User: The target is a response regulatory domain-containing protein from Actinomycetota.

Target sequence: MTGQAKKILVFSHKAAVRDSIINAVGRRPATDLGKVTYVEADNVADVIAEMDSGEIDLGIFDGEAQPTGGMGLTRQLKHELDDCPPIVVAVRRRDDQWLATWSQAEAVLVHPLDPLTAAETVADVLRNTGVAVPGGLGR

Starting minibinder sequence: SGADAAIRARALRLLELWVEEPLEIARREGAAPEAPERVRELSESFIKYNRRIPASEVELLQLVFEEHVERLLAAQ

The two are predicted to dock like this:
Amino acid sequence: MTGQAKKILVFSHKAAVRDSIINAVGRRPATDLGKVTYVEADNVADVIAEMDSGEIDLGIFDGEAQPTGGMGLTRQLKHELDDCPPIVVAVRRRDDQWLATWSQAEAVLVHPLDPLTAAETVADVLRNTGVAVPGGLGR
Amino acid sequence: SGADAAIRARALRLLELWVEEPLEIARREGAAPEAPERVRELSESFIKYNRRIPASEVELLQLVFEEHVERLLAAQ
């Protein structure tokens, strides 16, 4: 965990949403994890290529990206990739919980993003890769 | 033909994953009334952007999806 910096892919078609996520999570989400670096994507084809590359440690996907956002893309990647990195989805409404459950995302962030909560969520996922906690998806 | 049968089998498996499963979860979790339409949009987007569906098969897969999706959504 304290060696090479973790690489986080941030996906939204809107630059403002990507910036919001990066600013909330920050470059050091927890003291025990060291710094993280960010790769941005604004389209589905680039996300699939990056997540399949073996170079991404965690994805954070805008759940409301066009066309159906990051939750459908999450489910596709979990279905299609043999070793899919953990994925966190960002949503604007908690009433999308059923989609987050279906997507198999490891965690959920709800806008407006609170930096302490966002950083803590990302840090927890990086420590506990591959585990979905249904009770935790509602935060 | 055998190719058409393989496409139909793939379509039925994808319907299970992309339509039936999210509708069941939406029902179980008391999702809002627009959940069926969200599922329709989800499944259509998946077919369009799935890298593993050959372009030559997309139209037939969409027809098979449409044939079954309306039936499944009406059962909600």

Expert: All structures and changes in binding described here are predicted, not measured.

User: What happens in the first trial, with E21W and N50D in the binder?

Expert: The predicted effect is strongly negative, so the starting design remains the running best. Binder Glu21 originally forms a salt bridge with target Arg75 and rests against target Trp102, while binder Asn50 hydrogen-bonds to target Glu80. Tryptophan cannot keep that bridge, and aspartate may repel Glu80, but the variant cannot be placed reliably enough to tell.

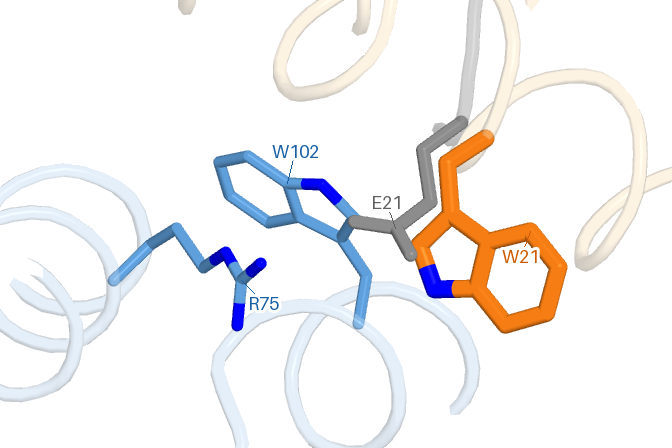
E21W is shown near target Arg75 and Trp102, with the old side chain gray, the new one orange and target residues blue. Here and below, any dashes link polar atoms that lie close in one sampled model; the discussion ignores those that don't recur across predictions.

User: What about W18Y, I25M and S45N?

Expert: Predicted binding is about the same, and the swaps are not kept. Binder Trp18 touches target Gly72, Arg75, Gln76 and Trp102, whereas the smaller tyrosine reaches only Trp102. Binder Met25 keeps isoleucine's contacts, and Asn45, like serine, only grazes target Pro67 and Thr68.

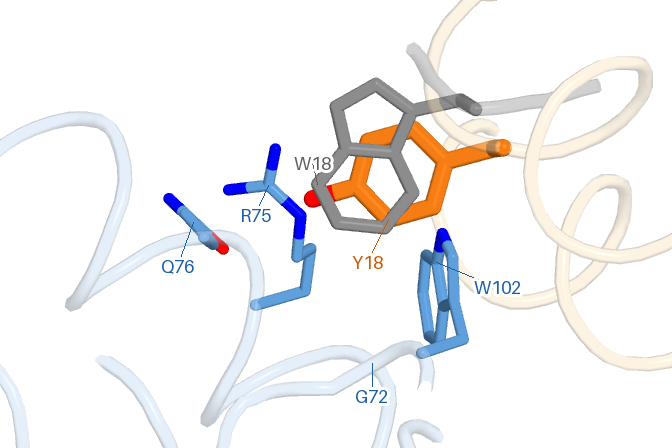
W18Y is shown with target Gly72, Arg75, Gln76 and Trp102.

User: And L17Q, E29A and E66R?

Expert: This is a poorer predicted binder and is set aside. Binder Gln17 keeps leucine's contacts and adds a hydrogen bond to target His79. Binder Ala29 loses glutamate's hydrogen bonds to target Thr101 and the Trp98 backbone, while position 66 has no steady contact either way. Those lost bonds or the added polarity at 17 could be responsible.

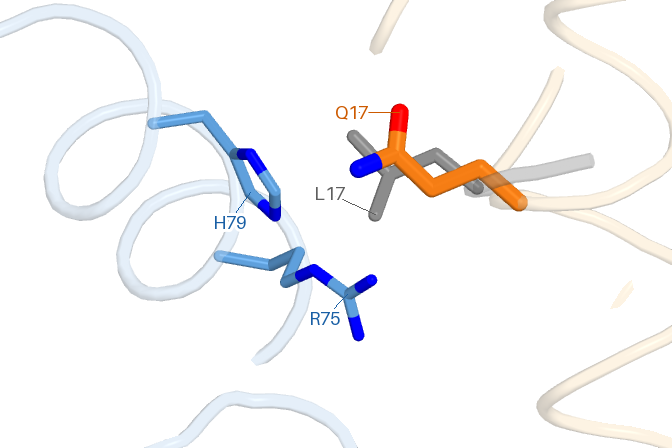
L17Q appears beside target Arg75 and His79.

User: How does W18F with I25E fare?

Expert: The predicted effect is neutral, and the running best stands. Binder Phe18 loses target Gly72 but keeps tryptophan's other partners. Binder Glu25 lies against target Trp98, Thr101 and Trp102 as isoleucine does, perhaps using the nonpolar stem of its side chain.

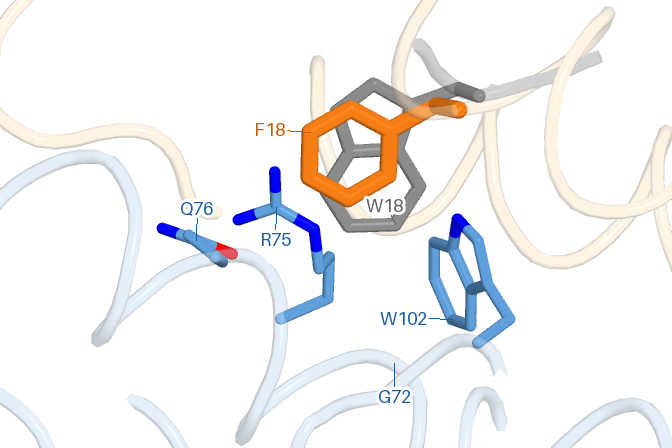
W18F is drawn among target Gly72, Arg75, Gln76 and Trp102.

User: What if W18F comes with L42I?

Expert: Predicted binding is again essentially unchanged, so neither is adopted. Binder Phe18 gives up target Gly72, and Ile42, on the binder's second helix, matches leucine's contacts with target Leu99 and Trp102. Both conservative swaps seem tolerated in this design.

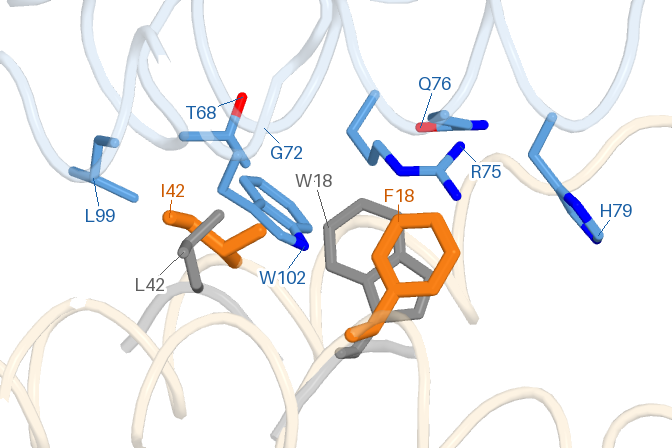
W18F and L42I are shown with target residues including Gly72, Leu99 and Trp102.

User: What do E29W and E41Y do?

Expert: They are predicted to weaken binding greatly and are dropped. Binder Glu29 hydrogen-bonds to target Trp98 and Thr101, while binder Glu41 has no steady partner. A bulky ring at 29 may crowd the site, though the variant yields no trustworthy complex to confirm this.

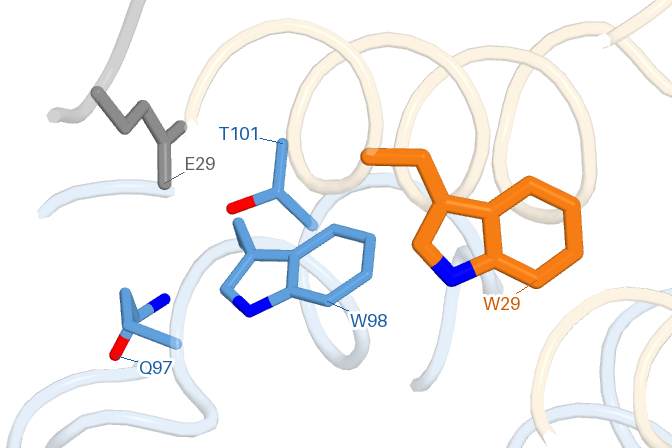
E29W is laid onto the earlier design's pose beside target Gln97, Trp98 and Thr101.

User: How about L17M, E41A and S45H?

Expert: The predicted effect is positive, and this becomes the running best. Where binder Ser45 only brushes the surface, histidine hydrogen-bonds to target Thr68 and Gln76 and sits against Gly72 and Leu73. Its polar ring seems suited to this partly polar, partly nonpolar patch. Binder Met17 keeps leucine's contacts and Ala41 has no steady partner, so His45 is the likeliest contributor, though it is not tested alone.

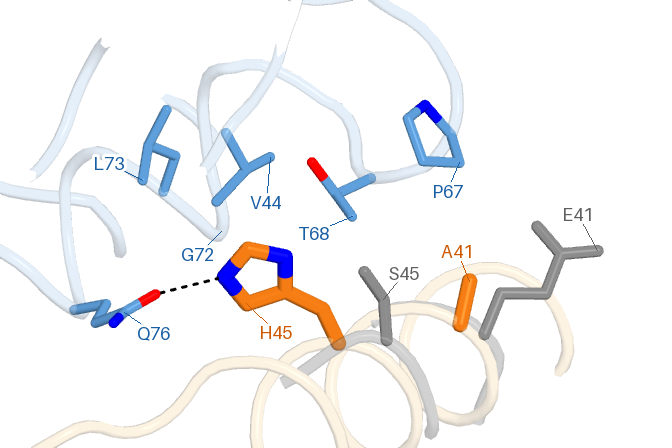
S45H and E41A appear with target residues including Thr68, Gly72, Leu73 and Gln76.

User: What comes of A26K, N50D and R51W?

Expert: The result is a far poorer predicted binder, with no dependable placement, and it is discarded. In the running best, binder Ala26 touches target Trp98, and Arg51 in the binder's loop forms a salt bridge with target Asp52. The swaps remove that positive charge, may crowd Trp98, and put an acid near target Glu80. Any of these could matter.

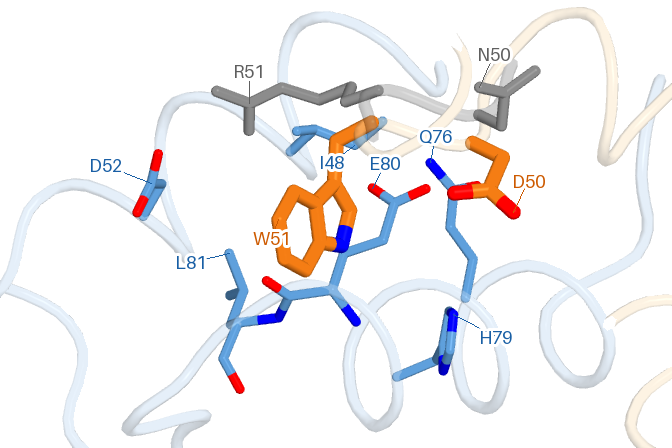
R51W and N50D are laid onto the earlier design's pose near target Ile48, Asp52 and Glu80.

User: And A26I, V39F and N50R?

Expert: Predicted binding weakens sharply, leaving the running best in place. Binder Ala26 and Val39 both touch target Trp98, so larger side chains may leave its ring too little room. Binder Asn50 only skims target Gln76 and Glu80. The new contacts are unknown because the variant's placement is uncertain.

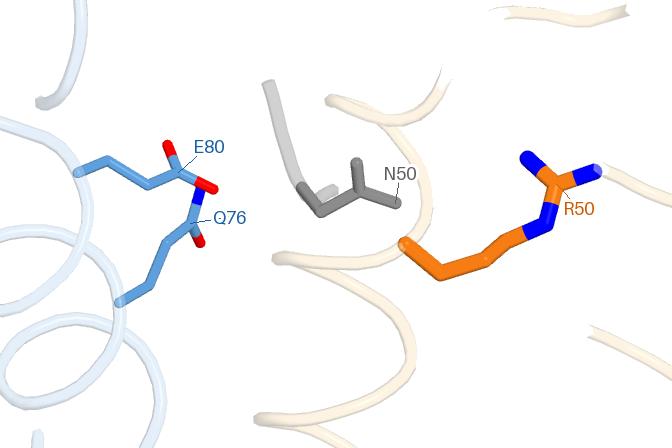
N50R is laid onto the earlier design's pose beside target Gln76 and Glu80.

User: What about I25M with R52K?

Expert: This is a better predicted binder, and both swaps carry forward. Binder Met25 stays against target Thr101 and Trp102 but leaves Trp98. In the binder's loop, Lys52 still touches target Glu80, without arginine's hydrogen bond to its backbone. These contacts do not explain the gain.

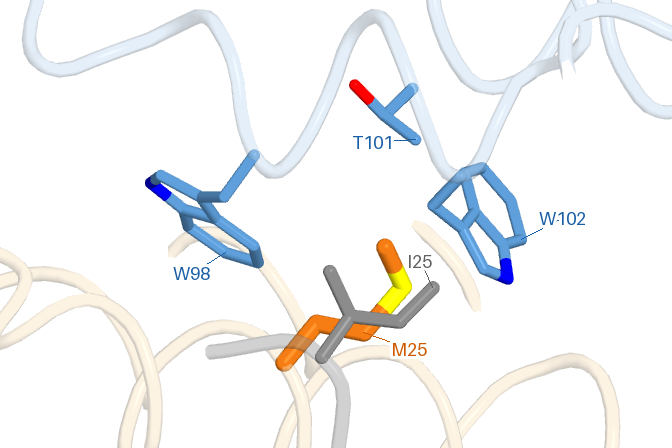
I25M is shown with target Trp98, Thr101 and Trp102.

User: How do W18F, H45S and Y49H turn out?

Expert: Their predicted effect is strongly negative, and none is kept. Binder Ser45 hydrogen-bonds to target Thr68 but loses histidine's reach to Gly72, Leu73 and Gln76. Binder Phe18 also loses target Gly72, while His49 preserves tyrosine's contacts. Since W18F is tolerated earlier, losing His45 is a plausible cause.

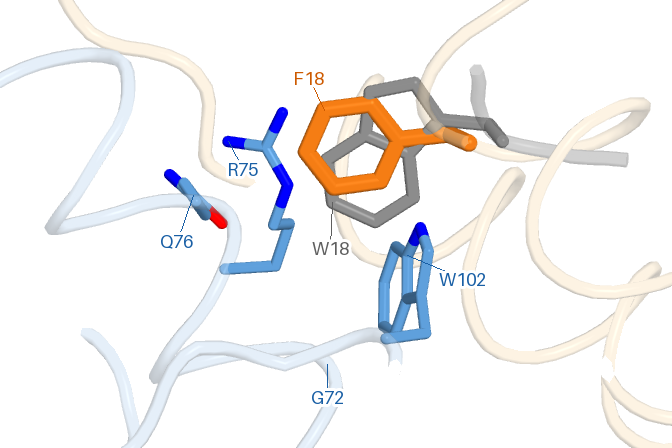
W18F appears with target Gly72, Arg75, Gln76 and Trp102.

User: What of L42I, H45S and K52R?

Expert: They make a much poorer predicted binder, so the running best holds. Binder Ile42 keeps leucine's partners, and Arg52 gains a salt bridge with target Glu80. However, binder Ser45 again lacks histidine's contacts, and Tyr49 loses target Val44 and Gln76. This adds to the suspicion that His45 anchors this stretch of helix.

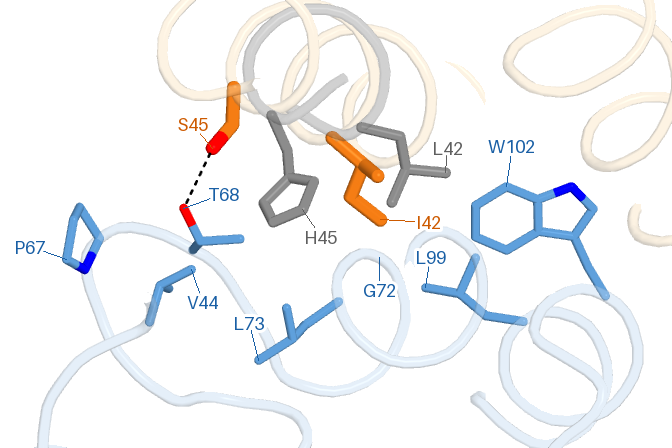
H45S and L42I are drawn with target residues including Thr68, Gly72, Leu73, Leu99 and Trp102.

User: What happens with L14Y and Y49F?

Expert: The pair is predicted to strengthen binding and joins the running best. On the binder's first helix, Leu14 hardly reaches target His79, whereas tyrosine rests against it. Binder Phe49 keeps the contact with target Val44 and the backbone hydrogen bond to target Gln76. The new ring contact may help, as may a less polar ring beside valine, but the trial cannot separate them.

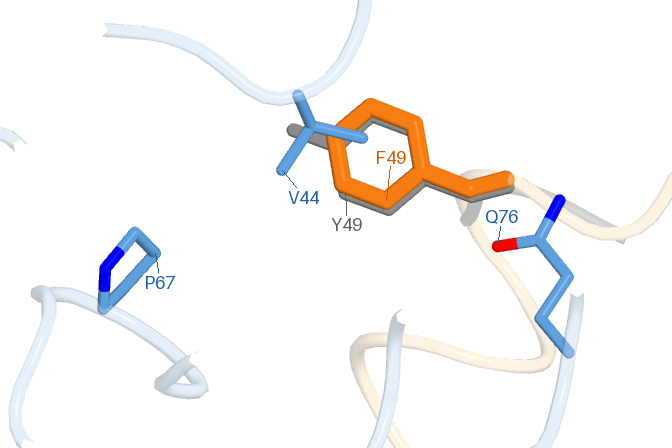
Y49F is shown near target Val44, Pro67 and Gln76.

User: And W18F, A31Q and A32L?

Expert: Predicted binding is far weaker, and the swaps are dropped. Binder Phe18 loses target Gly72 and Gln76, and the salt bridge from binder Glu21 to target Arg75 disappears. Binder Gln31 still touches target Trp98, while position 32 has no steady contact. The loosened hold around Arg75 or the extra bulk beside Trp98 could account for this.

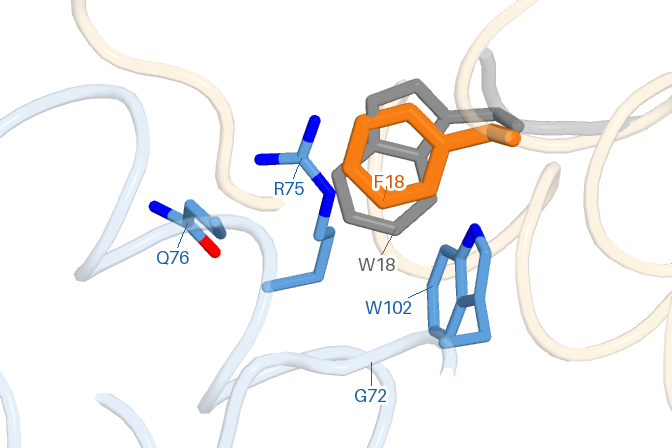
W18F is seen beside target Gly72, Arg75, Gln76 and Trp102.

User: What does A31Q do alongside K52R?

Expert: The predicted effect is negative, so the running best is unchanged. Binder Gln31 touches target Trp98 as alanine does. Binder Arg52 hydrogen-bonds to the backbone of target His79, but binder Tyr14 loses that histidine, and Arg51 loses its salt bridge to target Glu80. Either swap could be responsible.

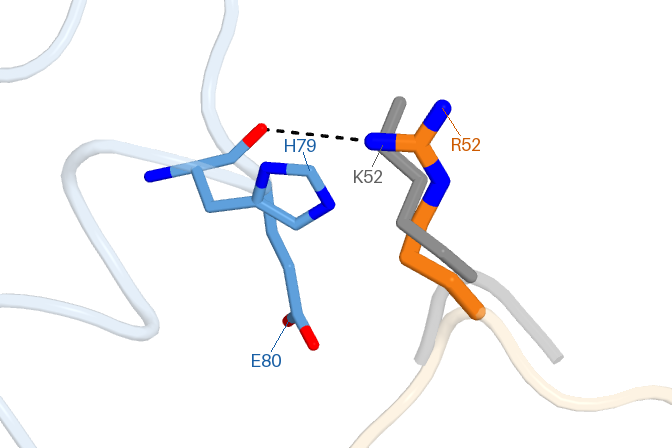
K52R appears next to target His79 and Glu80.

User: How about W18F with N50S?

Expert: This is a far poorer predicted binder and is not kept. Binder Ser50 gains a hydrogen bond to target Glu80, but Phe18 loses target Gly72. Salt bridges from binder Glu21 to target Arg75 and from binder Glu34 to target Arg93 also vanish. Trp18 may matter more here than in the starting design, although N50S could contribute.

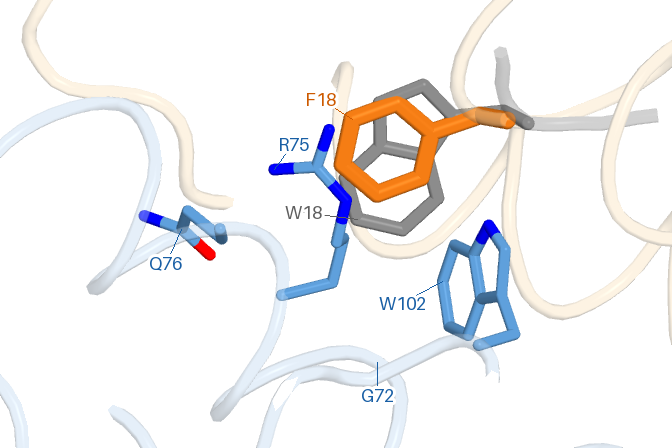
W18F is drawn with target Gly72, Arg75, Gln76 and Trp102.

User: What follows from W18F, H45S and K52E?

Expert: They are predicted to weaken binding greatly, and the running best stays. Binder Ser45 touches only target Thr68, giving up Val44, Gly72, Leu73 and histidine's hydrogen bonds. Binder Phe18 again misses target Gly72. Binder Glu52 hydrogen-bonds to target His79 but brings negative charge near Glu80, which loses its salt bridge with binder Arg51. All three swaps may carry a cost.

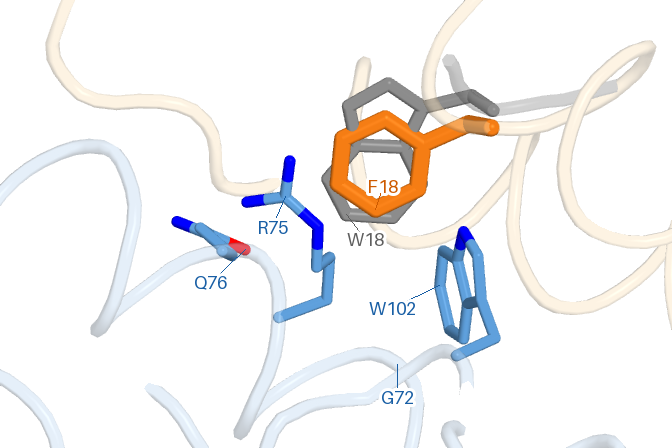
W18F is shown among target Gly72, Arg75, Gln76 and Trp102.

User: And E29A with K52R?

Expert: Predicted binding stays about level, and neither is adopted. Binder Ala29 still touches target Trp98, and Arg52 hydrogen-bonds to the backbone of target His79 and Glu80. Binder Glu29 already lacks its original hydrogen bonds, which may make it dispensable. The tolerance of K52R here suggests that A31Q drives the loss when those two are paired.

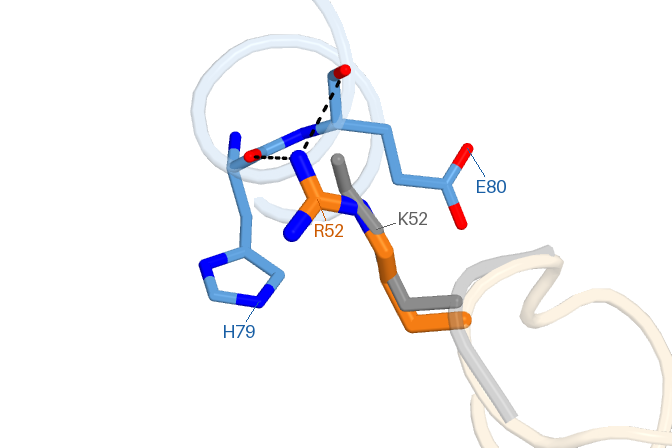
K52R is drawn with target His79 and Glu80.

User: What about E21G, A26F and A35T?

Expert: The predicted effect is strongly negative, and the swaps are rejected. Glycine at binder position 21 cannot bridge to target Arg75 and may destabilize the helix. Binder Ala26 and Ala35 both border target Trp98, where larger residues could clash. With no reliable complex for the variant, these remain inferences.

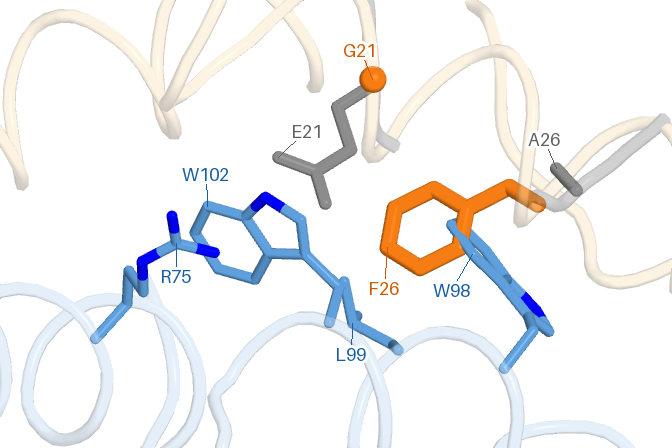
A26F and E21G are laid onto the earlier design's pose with target Arg75, Trp98, Leu99 and Trp102.

User: Which design is best overall?

Expert: The one carrying L14Y, L17M, I25M, E41A, S45H, Y49F and R52K. It is a far better predicted binder than the start, with a confidently modelled interface.

Final sequence: SGADAAIRARALRYLEMWVEEPLEMARREGAAPEAPERVRALSEHFIKFNRKIPASEVELLQLVFEEHVERLLAAQ

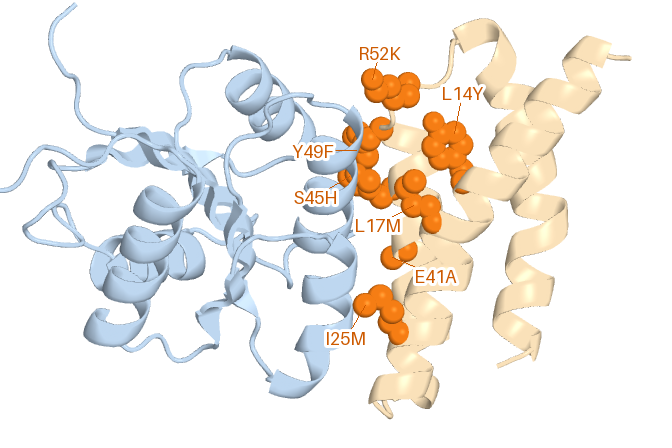
The whole final complex shows the target in pale blue and the binder in pale orange, with side chains that differ from the start as orange spheres.

User: What does this target want from a binder?

Expert: The predictions favor close packing around target Trp98 and Trp102. Binder Trp18, Pro22, Met25 and Leu42 give Trp102 nonpolar neighbors, while the small Ala26, Ala31 and Ala35 leave room for Trp98. An acid at binder position 21 pairs with target Arg75.

They also favor histidine at binder position 45, hydrogen-bonding to target Thr68 and Gln76 while covering Gly72 and Leu73. The best design has aromatic rings at 14 and 49, against target His79 and Val44 respectively, and a nonpolar Met17 beside target Arg75. Its basic loop meets an acidic patch, with binder Arg51 bridging to target Asp52 and Glu80, and binder Lys52 alongside.

The predictions argue against enlarging the binder's alanines around target Trp98, replacing binder Glu21 or Arg51, returning His45 to serine, or adding acids at 50 or 52. Smaller rings at 18 are tolerated in the starting design but later appear only in much poorer predicted binders, so tryptophan is the safer choice. Because every trial combines swaps, each of these preferences is an inference.